Q: How does the starting minibinder sit on its target, the Conodipine-M alpha chain from Littorina saxatilis?

Target: MRLLLLACSLCLIVWRVNGYCDQRFTNGCSNYGMLRRFEGIFTPSCDSHDVCYDCGAKFRYTRRGCDRTFHNNLLRACRSNFASDPRIRKKCEKHANLYKAAVRAFGWLFFKKARKTKSFCTQRWVPGCL

Starting design: MSREELEKLIERFKKNPLAIYDYFPQVYAYLDSKAEEEEKAFIEFLYEEYLRVKKSKNLKYKLRFAKAAEFFVKAFVEVHD

A model of the two together, with the target as the first chain:
């Protein structure tokens, strides 16, 4: 009884906490060509940003809102992954600022309006990926 | 162009964003000289967009690109210093 409840609780917790983006519909950070230094820790944030651009208008997100969340997620990734190394953390944060600058500058070319959102935006995982 | 010359141009763009259209080929040359391999496609995209925007009669569009380009160039210099 206790083991089944723990297994069920862990499954439910994992499902709710992992607002995971379905990678069949994302392209990581490759849309901007700036993948090299910190790609491994930035990819989840890039995936969420891609979906926010494709689907955000359906959920009343603005491009500015997508970009703000993206920047905050990138900074968080730097701070959590390099907590004990201030030099690399600072460099990571500078690259996060570069990624933000790229999307703020030119993301308007890629942001989908509500009437042009992708068909996958109705899938159940999407709100949790935003 | 040198880093110091670019920084002087950036201060000029802060005061007058549309000035960037007079200097963008030099700005592009600097970015391209410092760009890492995977950045080059984006730097090339920037130059192609500049060519389109330069010819536009839509002042709002030209100003939007000018401010965005200046902001990106500042961030790029900080990362590659």
């Amino acid at each position: 009884m206790r083991l089944l409840l723990l297994a069920c609780s862990l499954c439910l917790i994992v499902w709710r906490v992992n607002g995971y983006c379905d990678q069949r519909f994302t392209n990581g950070c490759s849309n901007y060509g700036m993948l090299r230094r910190f790609e491994g820790i930035f990819t989840p944030s890039c995936d969420s940003h891609d979906v926010c651009y494709d689907c955000g208008a359906k959920f009343r997100y603005t491009r500015r809102g997508c970009d703000r969340t993206f920047h905050n997620n990138l900074l968080r990734a730097c701070r959590s992954n390099f907590a004990s190394d201030p030099r690399i953390r600072k460099k990571c944060e500078k690259h996060a600022n570069l990624y933000k600058a790229a999307v703020r500058a030119f993301g308007w070319l890629f942001f989908k309006k509500a009437r042009k959102t992708k068909s996958f935006c109705t899938q159940r995982w999407v709100p949790g990926c935003l | 162009m040198s880093r110091e010359e670019l920084e002087k141009l950036i201060e000029r763009f802060k005061k007058n964003p549309l000035a960037i259209y007079d200097y963008f080929p030099q700005v592009y040359a600097y970015l391209d000289s410092k760009a890492e391999e995977e950045e080059k496609a984006f730097i090339e995209f920037l130059y192609e967009e500049y060519l389109r925007v330069k010819k536009s009669k839509n002042l709002k569009y030209k100003l939007r690109f000018a401010k965005a380009a200046e902001f990106f160039v500042k961030a790029f210099v900080e990362v590659h210093d």

A: All structures and binding outcomes here are computer predictions, not measurements. The binder's third and fourth helices cover a largely hydrophobic helical stretch of the target. Binder Phe42, Phe45, Leu46 and Phe65 gather around target Phe106, while binder Phe72, Ala75 and Val79 meet target Leu98. Binder Glu39 forms a backbone hydrogen bond with Gly33 in a target loop.

Q: What does R64Y+E78F do?

A: Computed binding goes down. Binder Arg64 lies against target Trp108, near the like-charged Arg63. Tyr64 removes that charge, keeps Trp108, reaches Leu109 and hydrogen-bonds to the Ala105 backbone, all seemingly helpful. Binder Glu78 grazes target Lys94, whereas Phe78 finds no stable partner. Losing an acid near that lysine may outweigh the gains.

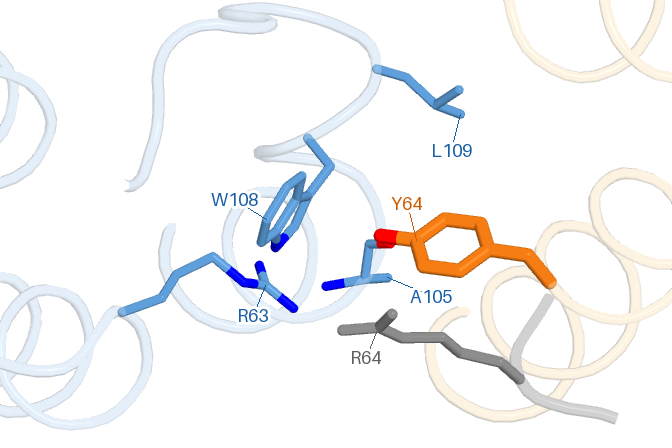
R64Y with target Arg63, Ala105, Trp108 and Leu109, showing the old side chain in gray, the new in orange and the target's residues in blue. These views use one predicted model apiece and draw its polar contacts as dashes; the description keeps to bonds found in a majority of the models.

Q: And E39N+R64F?

A: This variant is a far poorer predicted binder, with no reliable placement on the target. It alters both the residue bonded to target Gly33 and the one against Trp108, so neither mutation can be singled out.

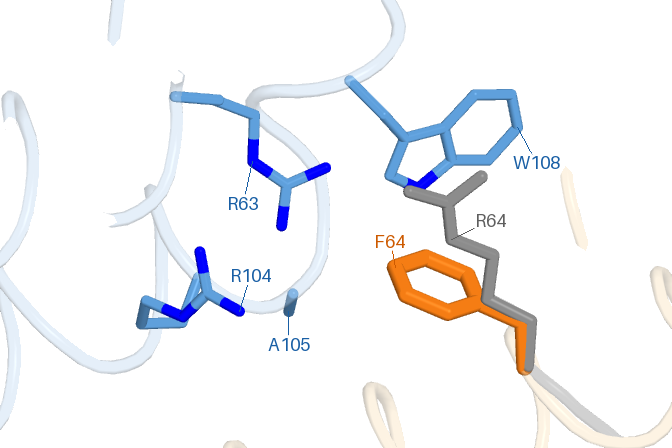
R64F, overlaid on the earlier design's pose, with target Arg63, Arg104, Ala105 and Trp108.

Q: How does F65K fare?

A: It is computed to be strongly unfavorable, and the binder's position becomes uncertain. In this design Phe65 rests against target Phe106, an aromatic contact that a charged lysine probably replaces poorly.

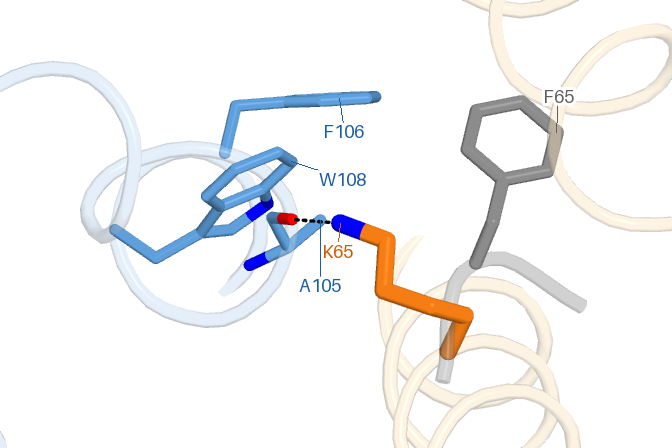
F65K with target Ala105, Phe106 and Trp108.

Q: What about E38A+F45I+F71D?

A: It outperforms the start in silico and becomes the running best. Binder Glu38 only skims the target loop, whereas the small, nonpolar Ala38 settles against Met34. Ile45 keeps target Phe106 but gives up Leu109, and Asp71 loses most of Phe71's contact with target Ala101. Elsewhere, binder Glu78 now lies against target Lys94, while binder Arg64 and Phe65 lose their contacts, including the repulsion from target Arg63. A better fit at the loop may contribute, but no mutation is isolated.

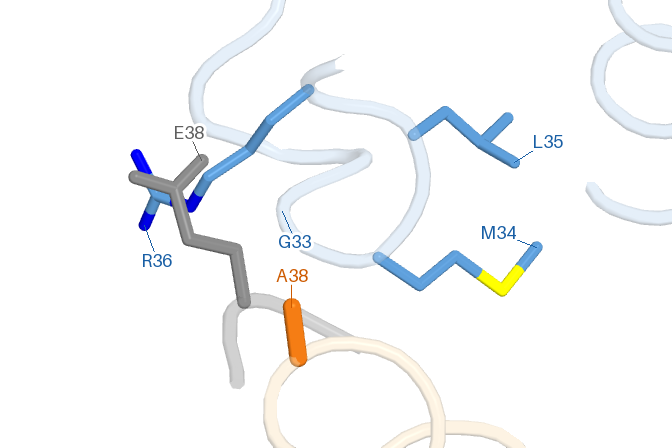
E38A with target Gly33, Met34, Leu35 and Arg36.

Q: What happens with L46M+A75V?

A: The variant is expected to be a weaker binder than the running best. Binder Met46 touches target Phe106 as leucine does, and Val75 adds target Asn97 and Ala101 to alanine's contact with Leu98. These contacts leave the decline unexplained.

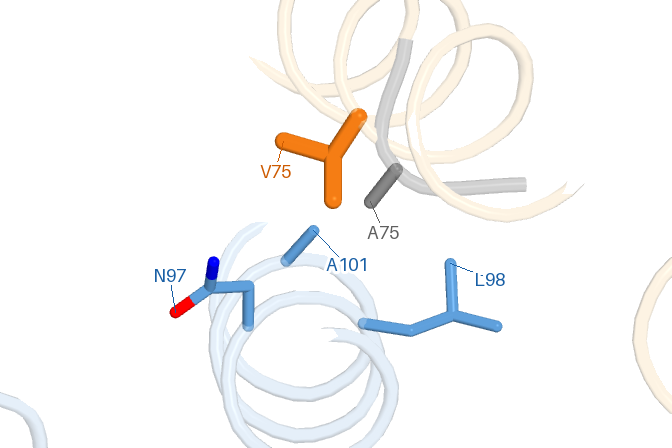
A75V with target Asn97, Leu98 and Ala101.

Q: And A68G+F72N?

A: Computed binding drops sharply, leaving no dependable pose. Binder Ala68 sits on target Ala105, and Phe72 spans Leu98, Ala101 and Ala102. Glycine tends to loosen helices and asparagine is small and polar, so the pair plausibly strips away central hydrophobic packing.

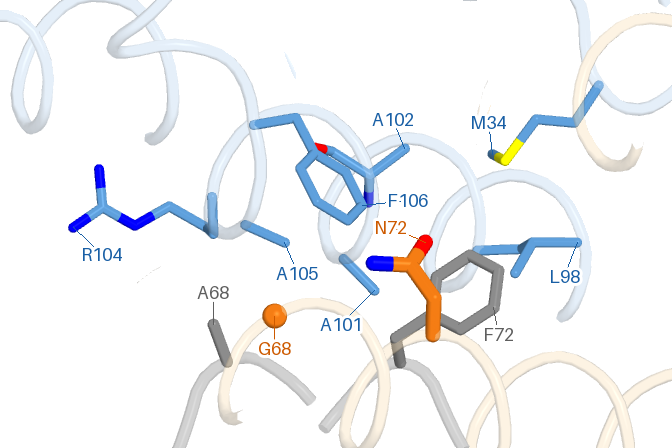
F72N and A68G with target Leu98, Ala101, Ala102 and Ala105 among their neighbors.

Q: How does E39V+A68F compare?

A: It underperforms badly in silico. Binder Glu39, now just brushing target Leu98, becomes a valine against Met34. Phe68, despite its size, trades alanine's close contact with target Ala105 for glancing ones with Arg104 and Ala105. The ring may fit poorly, though the valine could also be responsible.

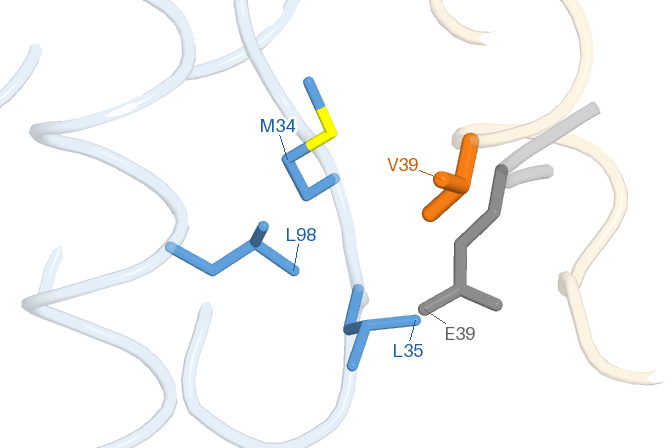
E39V with target Met34, Leu35 and Leu98.

Q: What of F72Y+A75L+E78D?

A: Computed binding is essentially unchanged, and the running best stays. Binder Tyr72 covers the same target residues as phenylalanine, Leu75 adds Asn97 to Leu98, and Asp78 preserves glutamate's salt bridge with Lys94. Retaining the ring and the charge probably explains the tolerance.

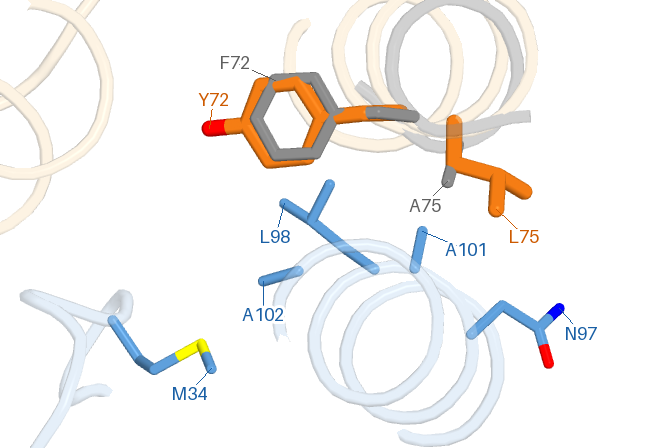
F72Y and A75L with target Met34, Asn97, Leu98, Ala101 and Ala102.

Q: What does A38K do?

A: It is computed to be unfavorable. The binder's alanine lies against target Met34, but the lysine meets target Arg36 instead. Exchanging a nonpolar contact for a like-charged neighbor is the likely cost.

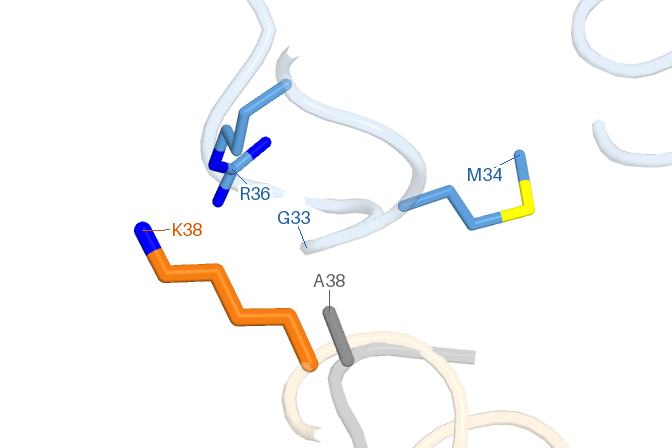
A38K with target Gly33, Met34 and Arg36.

Q: And Y23S+A38K+F42L?

A: This is a much poorer predicted binder, without a well-defined pose. Beyond the lysine's known penalty, it removes binder Phe42's ring, which bridges target Met34 and Phe106. Binder Tyr23 has no lasting target contact but might support the fold, so either added mutation could matter.

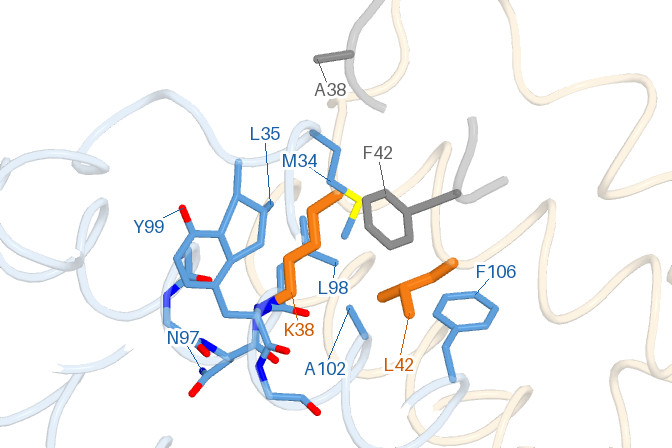
F42L and A38K, overlaid on the earlier design's pose, with target residues including Met34, Leu35, Leu98, Ala102 and Phe106.

Q: How does V79Y fare?

A: Computed binding falls steeply, and no convincing complex emerges. Binder Val79 nestles among target Lys94, His95 and Leu98, where tyrosine is probably too bulky.

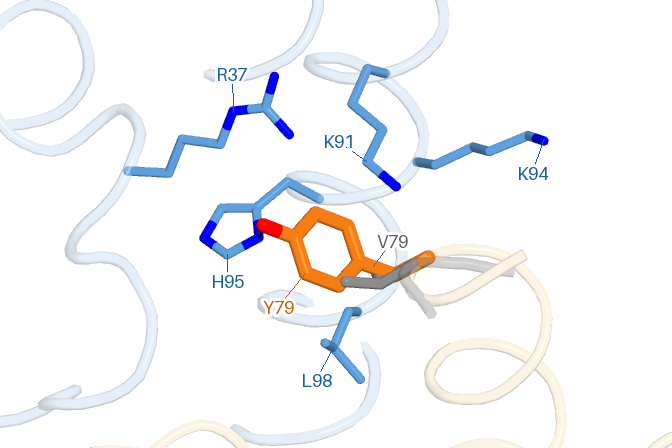
V79Y with target Arg37, Lys91, Lys94, His95 and Leu98.

Q: What about E49D?

A: The variant is expected to be a stronger binder and becomes the running best. Both acids, on the binder's third helix, merely graze target Trp108, so the contacts do not explain the gain.

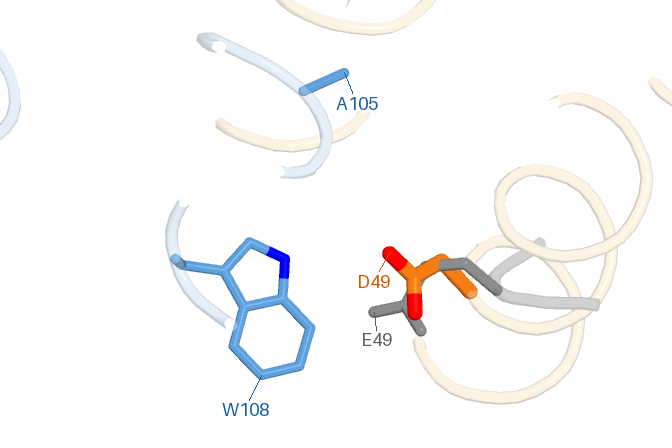
E49D with target Ala105 and Trp108.

Q: And R52L+A75L?

A: The pair is computed to be highly unfavorable, with no trustworthy pose. Binder Arg52 only brushes target Trp108, and Ala75 touches Leu98. Leu75 is tolerated in an earlier variant, which casts suspicion on losing the arginine, although the surrounding mutations differ.

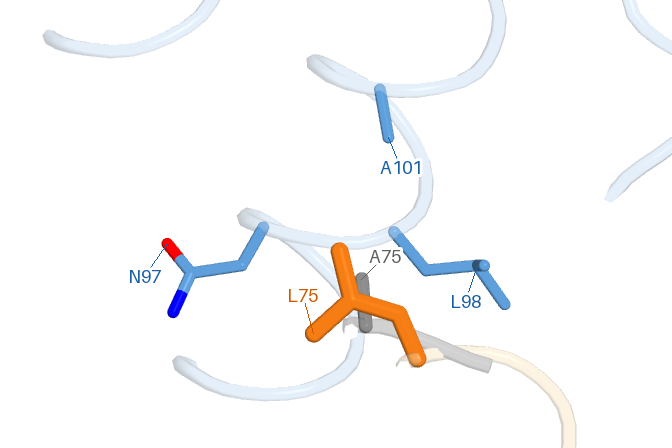
A75L with target Asn97, Leu98 and Ala101.

Q: What happens with F65K+A68L?

A: Computed binding goes up, giving a new running best. Binder Leu68 extends alanine's contact with target Ala105 to Arg104, perhaps fitting where a rigid ring does not. Binder Phe65 has already left the interface, and Lys65 stays clear too, which may be why a mutation so costly in the starting design is now accommodated. Neither change is tested alone in this background.

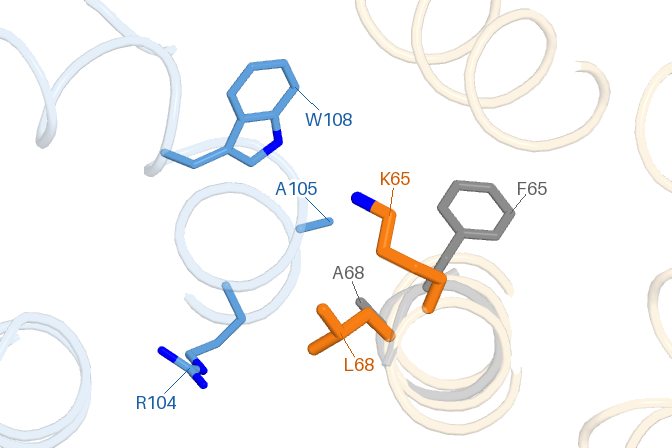
A68L and F65K with target Arg104, Ala105 and Trp108.

Q: How does V79Q compare?

A: It is a far poorer predicted binder. Binder Gln79 keeps target His95 and Leu98, reaches Leu35 and hydrogen-bonds to His95, but both it and binder Glu78 lose their packing against Lys94. Together with the tyrosine result, this suggests the site prefers a compact, nonpolar side chain.

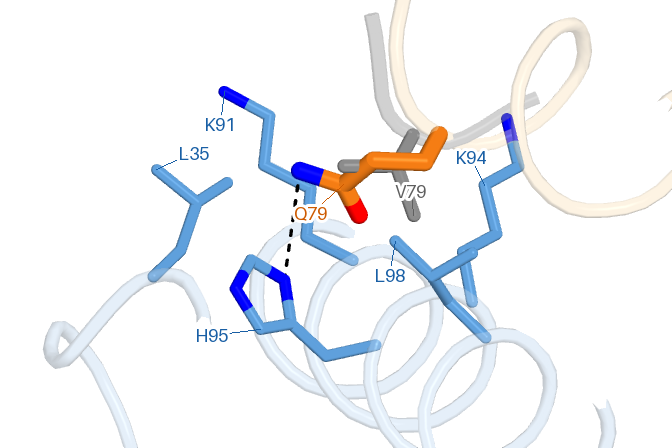
V79Q with target Leu35, Lys91, Lys94, His95 and Leu98.

Q: What does E36Q+D49E do?

A: It outperforms the running best in silico and replaces it. Binder loop residue 36 touches target Leu35 before and after, and a neutral amide may suit that hydrophobic neighbor better. Binder Asp49 by now has no persistent contact, and the restored glutamate only skims target Ala105 and Trp108. Since aspartate is favored earlier, Gln36 is the likelier contributor, though it is not isolated.

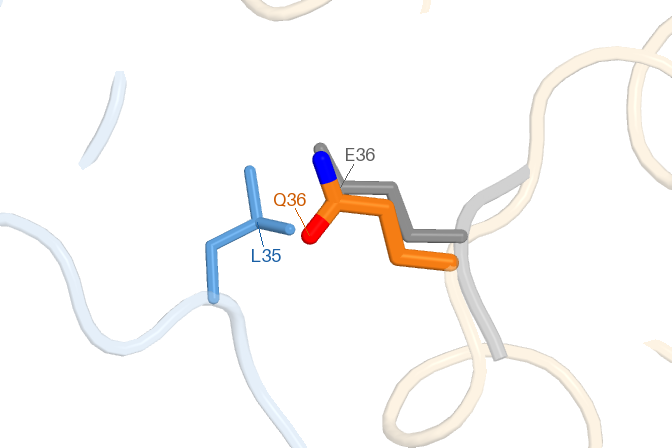
E36Q with target Leu35.

Q: And A38L+E39F+F42W?

A: The variant underperforms by a wide margin in silico, and the pose shifts. In the running best, binder Ala38, Glu39 and Phe42 together cover target Tyr32 through Leu35, with Phe42 also on Phe106. Afterwards Leu38 just grazes target Asn31, Phe39 and Trp42 hold no stable contact, and binder Gln36 loses Leu35. The combined bulk probably crowds the loop.

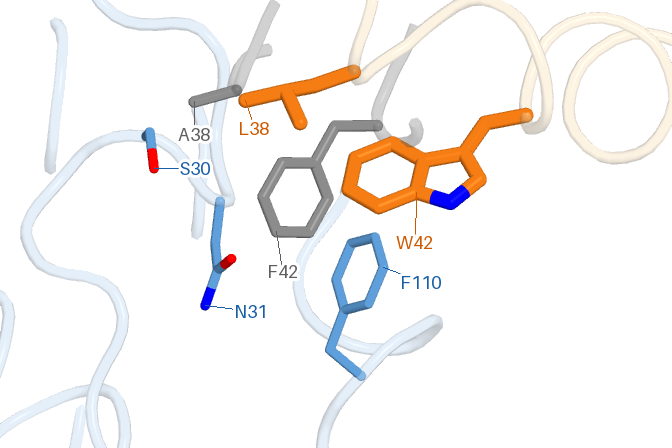
F42W and A38L, with the old binder overlaid on the new pose, beside target Ser30, Asn31 and Phe110.

Q: Which design comes out best overall?

A: The one carrying E36Q+E38A+F45I+F65K+A68L+F71D, with position 49 back at glutamate. It is expected to be a much stronger binder than the start, and its interface is predicted with confidence.

Final design: MSREELEKLIERFKKNPLAIYDYFPQVYAYLDSKAQEAEKAFIEILYEEYLRVKKSKNLKYKLRKAKLAEDFVKAFVEVHD

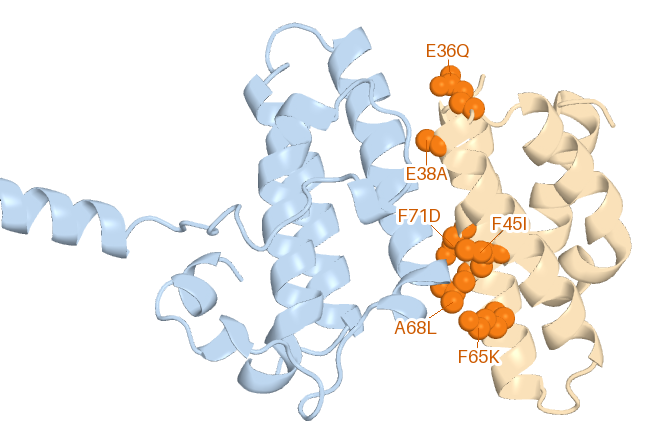
The whole final complex, with the target pale blue, the binder pale orange and side chains that differ from the start as orange spheres.

Q: What does this target want from a binder?

A: The predictions favor well-fitted hydrophobic coverage of its helix and neighboring loop. Aromatic rings at binder positions 42 and 72 span the center, joined by Ile45 and Leu46 at target Phe106. A medium aliphatic side chain at 68 meets target Arg104 and Ala105. At the Leu98 end, they favor compact Val79, with Ala75 sufficient and an acid at 78 beside target Lys94. At the loop, they favor small, nonpolar Ala38 against target Met34 and possibly neutral Gln36 against Leu35.

They disfavor lysine at binder position 38, bulky or polar replacements at 79, enlarging 38, 39 and 42 together, and variants that give up the ring at 42 or 72. Extra contacts alone do not ensure better predicted binding, and a mutation's effect can change as the interface around it changes.